# Changing a minibinder against an acyl-CoA thioester hydrolase

The target was an acyl-CoA thioester hydrolase from Micrococcales.

Target sequence: MTEPFRARVGVRWSDQDLNGHVNNARVATLLEEARMAWRTHALTGYDHAASPTVVAALQLSFLRPIEFGPDVEIDVWVGRVGSKSYTLRYSGVQAGLPVLDASTVMVPVHPVRGESRPLDAEERTSLARWLIAAAPQQTHQQKGTA

Starting binder: SPAEESIRIIPALFRRDADRKPDDANGHDATVELRVNGKVRRFTIPGDRAANMSIEDLFEAADRTFQEFRREVLSS

The predicted pose of the binder on its target:
């Protein structure tokens, strides 16, 4: 049974605006931190410098303002694996309340030339362990109704 | 339910080698789609600028327009 990877990502005091909310510009950084934690833990044997990826598309939905204080718990999983790309999905919760949903399309590139390349067999095997593609219904159940 | 607010960005370029010719994935403008409470605003960042911008740079640029759009929608 496949479950998302859960990252705990800290919110720095300097990331907030004058209203005490995390700047939207900093939210992309929270996704990156969660993605890097996922890569380090879940894709063992990866050398990030030897296996770079770029973001080919980003969608970020803001469900609630992110506040300074509690860490954001971000679930990360693989939603799709293509020939030259894969999609990561993100679901963030802060203090029991949903704060974000996101997706990024990741494209592997050659470390020197920077051009896109197909996923190799080892990458595909590793990504498959995190694939949760059988959720065509995007029914969001309310959680944290306390 | 929470308000539906989103930013979607499709960066234009993955090329770093000046000797390669543009194809459909290269040389394109970066596209941005903003959503606030069912209202949609779309715009582009020209490819000659977007080619030199990271996804974080693109997001920061998109967010400035998003904040303006959000204020317009929520104040109406």
């Amino acid at each position: 049974m496949t479950e998302p990877f859960r990252a705990r990502v800290g919110v720095r005091w300097s990331d907030q605006d004058l209203n005490g909310h995390v700047n939207n510009a900093r939210v992309a950084t929270l996704l990156e931190e969660a993605r890097m934690a996922w890569r380090t833990h879940a894709l063992t044997g990866y050398d990030h410098a030897a296996s770079p990826t770029v973001v080919a598309a980003l969608q970020l939905s803001f469900l609630r303002p992110i506040e300074f204080g509690p860490d954001v718990e971000i679930d990360v999983w693989v939603g799709r694996v293509g020939s030259k790309s894969y999609t990561l999905r993100y679901s963030g919760v802060q203090a029991g309340l949903p704060v974000l949903d996101a997706s990024t399309v990741m494209v592997p590139v050659h470390p020197v030339r920077g051009e896109s390349r197909p996923l190799d067999a080892e990458e595909r095997t590793s990504l498959a362990r995190w694939l949760i593609a059988a959720a065509p219904q995007q029914t969001h159940q309310q959680k944290g109704t306390a | 339910s929470p308000a539906e607010e989103s930013i979607r960005i499709i960066p234009a370029l993955f090329r770093r080698d000046a000797d390669r010719k543009p194809d459909d994935a290269n040389g394109h403008d970066a596209t941005v789609e903003l959503r606030v409470n069912g209202k949609v605003r779309r715009f582009t960042i020209p490819g000659d600028r977007a080619a030199n911008m990271s996804i974080e740079d693109l997001f920061e640029a998109a967010d400035r327009t998003f904040q303006e759009f959000r204020r317009e929608v929520l104040s109406s």

All structures and binding effects described here were predicted by computation, and none was measured.

## 1. A3V+E5H+F14V

With A3V+E5H+F14V, the binder was predicted to bind much less tightly than its parent, the starting design. His5, on the binder's strand, kept its backbone hydrogen bond to target Phe62, which Val3 now grazed. In a binder loop, Val14 still met target Val54 and Ala56. However, Phe66 on the binder's helix lost its packing against Phe62, possibly weakening the interface.

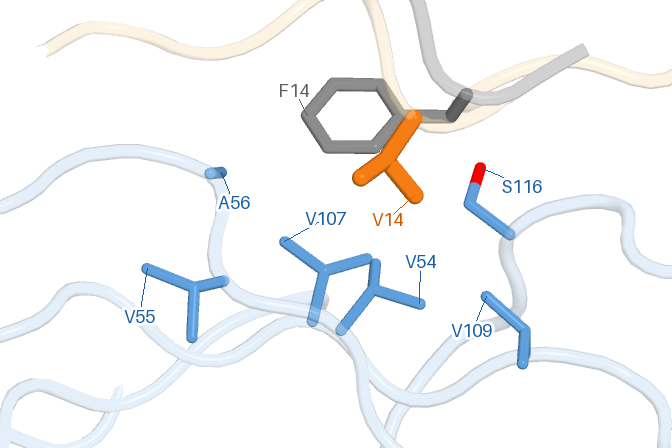
F14V near target Val54 and Ala56, with the old side chain gray, the new one orange and target residues blue. In every panel, a dashed line is a polar contact in that particular model; the text follows the consensus of the predictions, so the two can differ.

## 2. P11L+F14N+R20D

P11L+F14N+R20D sent predicted binding sharply downward. The candidate could not be placed reliably on the target. In the parent, these loop residues had supplied nonpolar contacts with target Val54 and Ala56 and a salt bridge from Arg20 to target Glu115. Which change mattered was unclear.

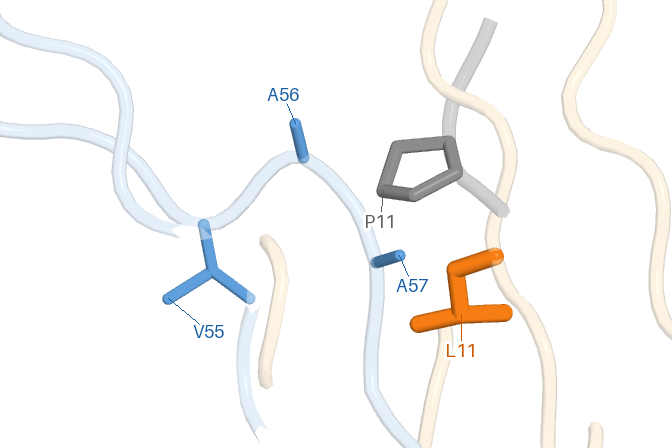
P11L, overlaid on the parent's pose, near target Val55, Ala56 and Ala57.

## 3. R20M+E60R+F66M

For the binder carrying R20M+E60R+F66M, modelled association was strongly disfavored relative to the parent. Met20 and Arg60 gave up salt bridges to target Glu115 and Arg26, respectively, and Met66 did not maintain the contact with target Phe62. The binder shifted, and its Ile55 left target Leu58. A positive charge near Arg26 may have added to the cost.

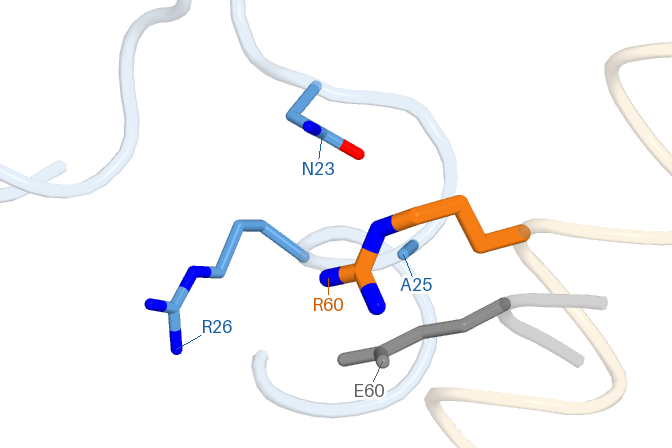
E60R beside target Ala25 and Arg26.

## 4. R8S+F59W+D63K

With R8S+F59W+D63K, the binder was expected to bind far less tightly. No dependable pose emerged. In the parent, Arg8 had rested against target Gln59, Asp63 had hydrogen-bonded to target Asn24, and Phe59 had sat between a target helix and strand. The larger tryptophan may not have fitted there.

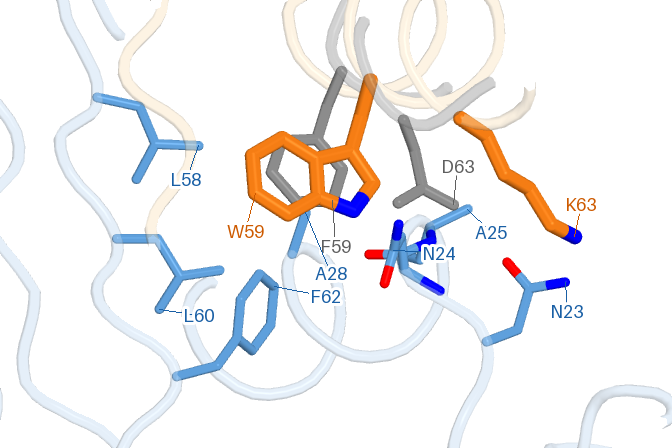
F59W and D63K near target Asn24, Ala25, Leu58, Leu60 and Phe62.

## 5. E5Y+I10V+R16Y

Predicted binding fell steeply with E5Y+I10V+R16Y. Tyr5 preserved the contacts with target Phe62, while Val10 and Tyr16 remained marginal. The likelier trouble lay in the binder's helix, where Asp63 let go of target Asn24 and Phe66 left target Phe62.

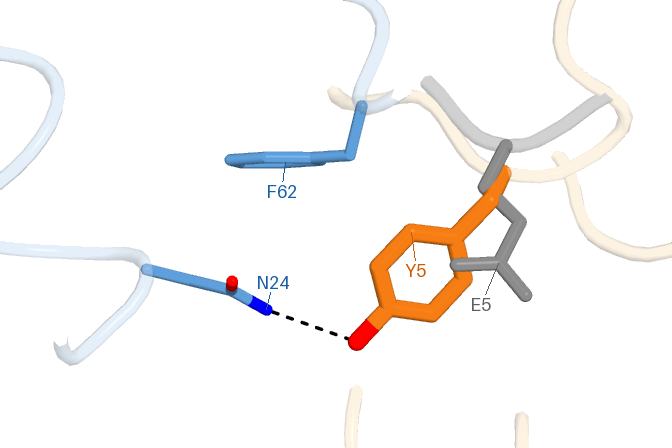
E5Y beside target Asn24 and Phe62.

## 6. I7F+R8F+R16S

The candidate carrying I7F+R8F+R16S was predicted to associate much less favorably than the parent. Phe7 and Phe8 kept their predecessors' contacts along the target strand, and Ser16 lost only faint ones. Binder Ile55 and Phe66, though, separated from target Val55 and Phe62. Extra bulk on the binder's strand may have held its helix away.

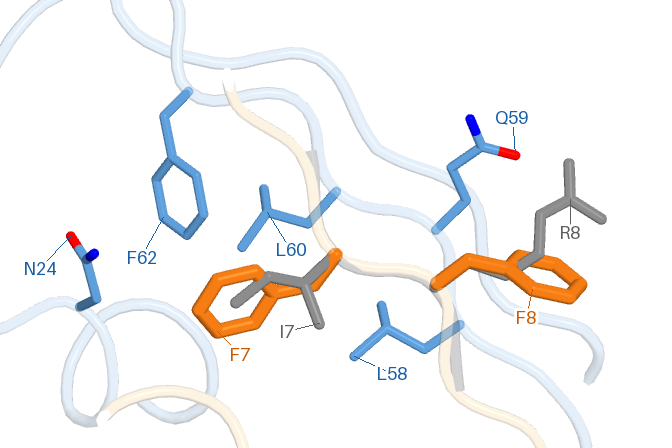
I7F and R8F along target Gln59, Leu60 and Phe62.

## 7. P2E+S6L+D63E

With P2E+S6L+D63E, modelled binding was far weaker. Glu2 stayed peripheral, and Leu6 still lay against target Ser61. The longer Glu63 reached target Ala25 but lost the hydrogen bond to target Asn24. The pose moved and binder Glu60 left Ala25, suggesting that the helix was seated less well.

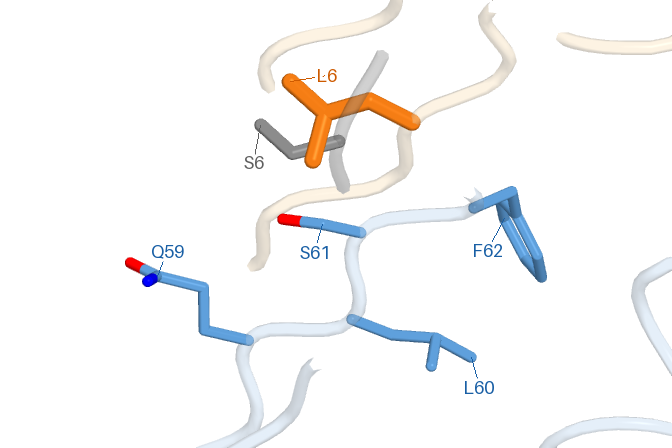
S6L beside target Ser61 and Phe62.

## 8. R16Y+R20D+F59A

R16Y+R20D+F59A moved predicted binding upward, and this candidate became the parent. Binder Phe59 had contacted target Asn24, Ala25, Ala28, Leu58, Leu60 and Phe62, whereas Ala59 only brushed the two alanines. The binder nevertheless settled into a new pose, with its Ile7 against Leu60 and its Ile9 against Leu58.

The binder's loop also found new partners. Tyr16 lay against target Val54, Val107, Val109 and Ser116. Asp20 exchanged the salt bridge with target Glu115 for one with Arg80, adding a hydrogen bond to Thr87, and Asp17 paired with target Lys84.

Removing the ring may have allowed a closer fit. R16Y and R20D had each appeared in a much weaker candidate, so their value probably depended on context, and no single change could be credited.

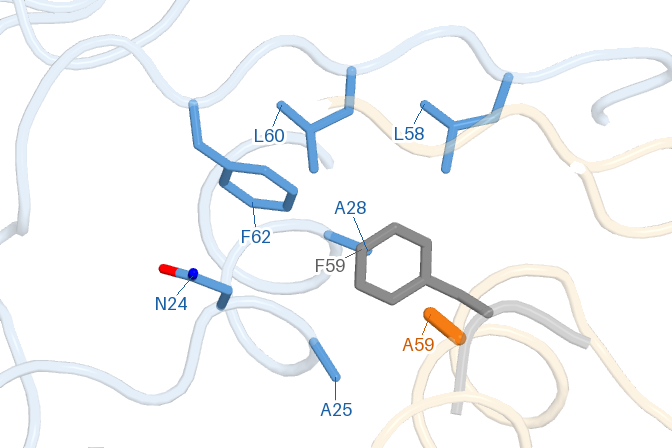
F59A facing target Ala25, Ala28, Leu58, Leu60 and Phe62.

## 9. E5L+R8S+E56V

For the binder carrying E5L+R8S+E56V, predicted association was on par with the parent, which was retained. Leu5 kept the contacts with target Phe62, and Ser8 hydrogen-bonded to target Gln59. On the binder's helix, Val56 stayed against target Ala28 and removed a negative charge near target Glu32, but the set brought no net benefit.

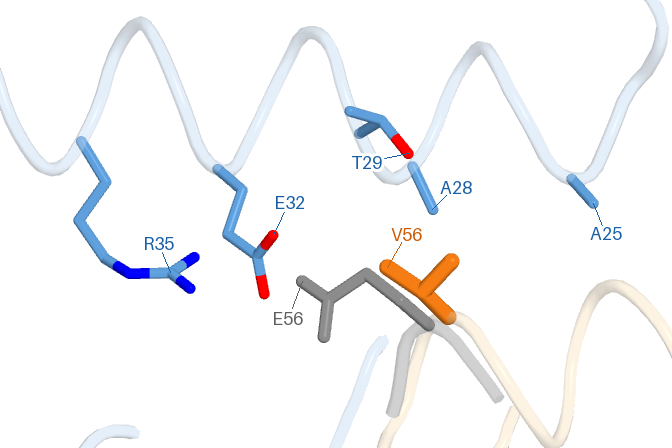
E56V near target Ala28 and Glu32.

## 10. E5L+A12P+D17R

With E5L+A12P+D17R, the binder was predicted to bind more tightly, and it became the new parent. Leu5 bonded and packed with target Phe62 as Glu5 had. Pro12 made no lasting contact, and Arg17 abandoned the salt bridge to target Lys84. The contacts did not explain the gain. Leucine may have suited the aromatic ring, or proline may have stiffened the loop, but E5L had brought no evident gain in candidate 9.

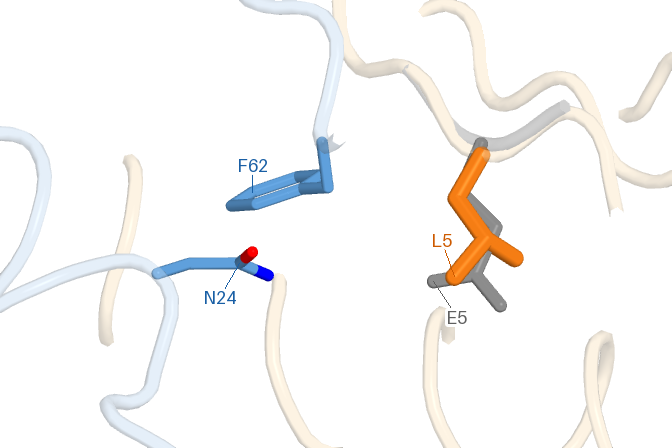
E5L beside target Asn24 and Phe62.

## 11. A3I+L5K+I10V

A3I+L5K+I10V left predicted binding about level, and the parent stayed. Ile3 and Val10 remained peripheral, while binder Ile9 lost its packing against target Leu58. Lys5 held the same contacts with target Phe62 as leucine, a reminder that a backbone hydrogen bond can survive very different side chains.

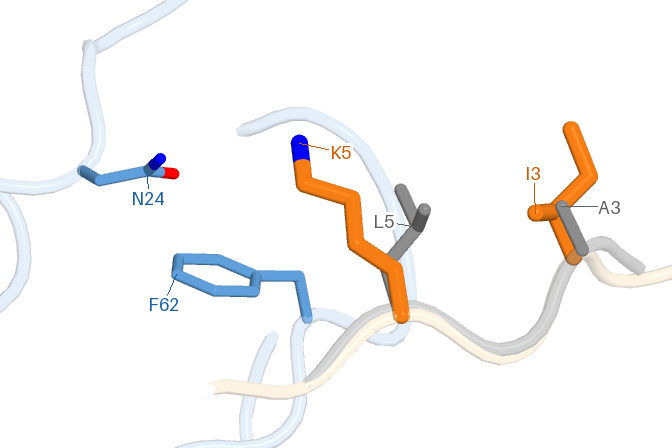
L5K and A3I near target Asn24 and Phe62.

## 12. S6P+A18L+E56R

For the candidate carrying S6P+A18L+E56R, computed association was heavily disfavored. Its position on the target was uncertain. Arg56 might have complemented target Glu32, and position 18 had been away from the interface. Pro6 was the likeliest problem: it replaced the serine beside target Ser61, and proline's constrained backbone and missing amide hydrogen tend to disrupt strands.

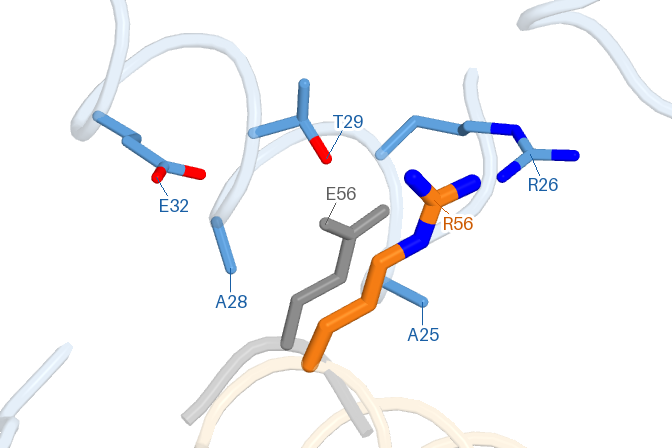
E56R near target Ala28, Thr29 and Glu32.

## 13. A3V+R8Q+E56L

With A3V+R8Q+E56L, the binder was expected to bind about as tightly as the parent, which was kept. Val3 only grazed target Phe62, Gln8 hydrogen-bonded to target Gln59, and Leu56 lay against target Ala28 and Glu32. Again, removing the like charge near Glu32 came with no overall gain.

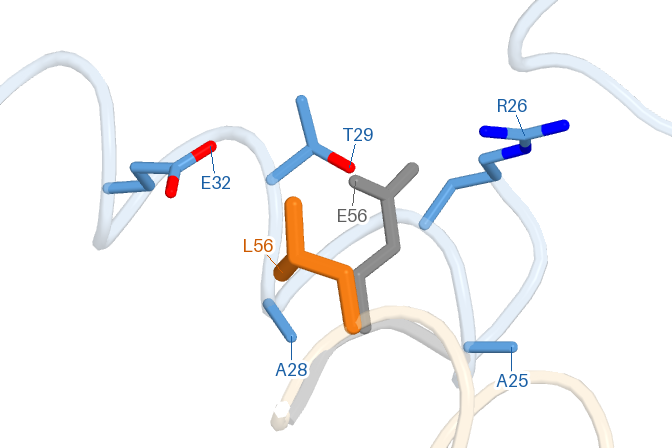
E56L near target Ala28 and Glu32.

## 14. A3I+E60I+D63A

Predicted binding held steady with A3I+E60I+D63A, so the parent remained. Ile3 stayed marginal, Ile60 made firmer contact with target Ala25, and Ala63 lost a faint contact with target Asn24. The helix acids that had formed polar bonds in the starting design seemed dispensable in this pose.

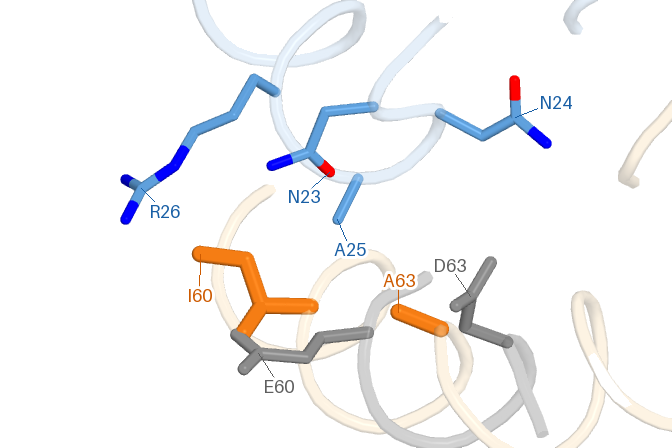
D63A and E60I near target Asn24, Ala25 and Arg26.

## 15. A3F+I9G+P11E

The binder carrying A3F+I9G+P11E was strongly disfavored in the prediction. It yielded no trustworthy pose. Position 3 had been peripheral, but Ile9 had both paired and packed with target Leu58, and Pro11 had rested on target Ala56. Flexible glycine and charged glutamate plausibly loosened this nonpolar end of the pairing.

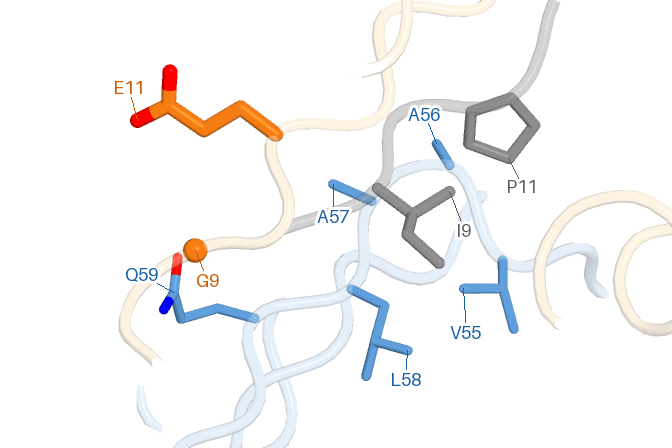
I9G and P11E, overlaid on the parent's pose, along target Ala56, Ala57 and Leu58.

## 16. S6E+R8Y+R15D

With S6E+R8Y+R15D, the binder was predicted to bind much less tightly. Glu6 still met target Ser61, and Tyr8 reached target Ala57 as well as Gln59. As the pose shifted, binder Tyr16 gained contacts too. Asp15 lost arginine's slight contact with target Gly114 and Glu115, and may have been repelled by the latter. The contacts gave no clear reason for so large a drop.

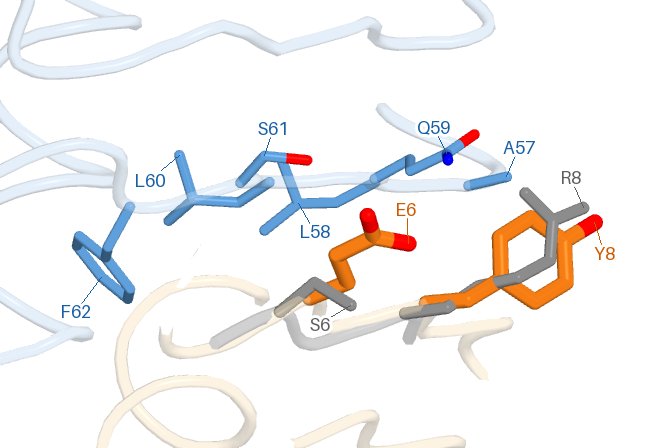
S6E and R8Y along target Ala57, Gln59 and Ser61.

## 17. R8W+E56A+D63S

R8W+E56A+D63S lowered predicted binding. Trp8 remained against target Gln59, and Ser63 still skimmed target Asn24. Ala56 only brushed the target helix, where glutamate, valine and leucine had all packed against Ala28. Too little bulk at position 56, or too much at position 8, could have been responsible.

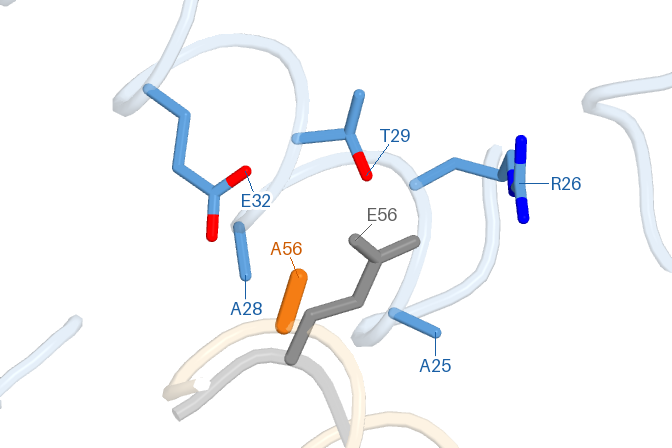
E56A facing target Ala25, Ala28, Thr29 and Glu32.

## 18. A3S+I10M+F66R

For the binder carrying A3S+I10M+F66R, modelled association was far less favorable than for the parent. Arg66 still reached target Asn24 and Phe62, but the binder shifted and Met10 drifted from the target. Ser3 took over the backbone bond to Phe62, while binder Leu5 and Ser6 lost their contacts. The strand pairing had apparently been disturbed.

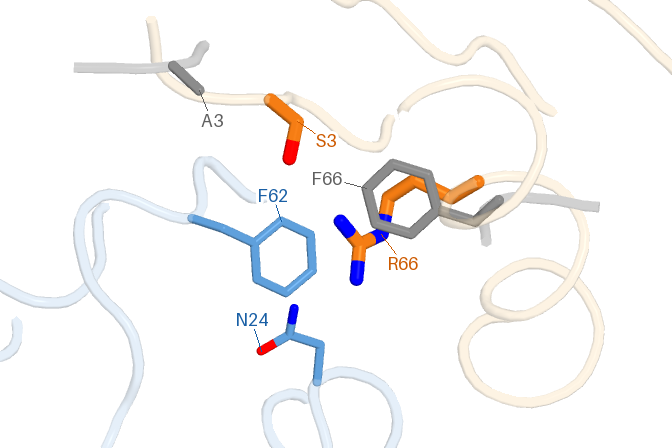
F66R and A3S near target Asn24 and Phe62.

## 19. I10L+A59P+F66I

With I10L+A59P+F66I, predicted binding was much weaker. No reliable complex was obtained. Leu10 altered a marginal position, but Pro59 probably distorted the binder's helix where it faced target Ala25, and Ile66 removed the ring that had lain against target Asn24 and Phe62.

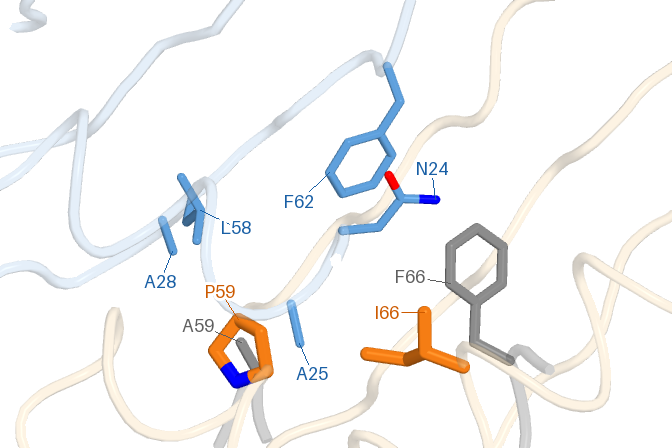
A59P and F66I near target Asn24, Ala25 and Phe62.

## What the predictions favored

The best design was candidate 10, which carried E5L+A12P+R16Y+D17R+R20D+F59A. It had a confidently modelled interface and was predicted to bind far better than the starting design.

Final binder: SPAELSIRIIPPLFRYRADDKPDDANGHDATVELRVNGKVRRFTIPGDRAANMSIEDLAEAADRTFQEFRREVLSS

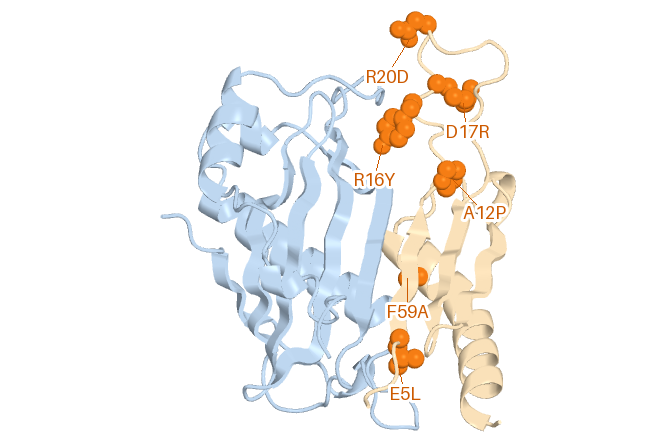
The final complex, with the target pale blue, the binder pale orange and side chains that differ from the start as orange spheres.

Because changes always came in groups, preferences at single positions remained inferences. Above all, the predictions favored an intact strand pairing, with binder positions 5, 7 and 9 bonded through their backbones to target Phe62, Leu60 and Leu58. Isoleucine suited 7 and 9, while 5 accepted leucine or lysine. Small Ser6 lay against target Ser61, and position 8 accepted arginine, serine or glutamine opposite target Gln59. In the loop, Pro11 rested on target Ala56 and Tyr16 on target Ser116.

On the binder's helix, the predictions favored Ile55 against target Val55 and Leu58, a side chain larger than alanine at 56 against target Ala28, a small residue at 59, and Phe66 against target Asn24 and Phe62. Positions 60 and 63 did not appear to need their charges in the final pose.

The combinations to avoid put proline or glycine in the pairing strand, proline in the helix, or an aromatic residue at 8, or replaced Pro11 or Phe66. Every such candidate was predicted to bind less well than its parent.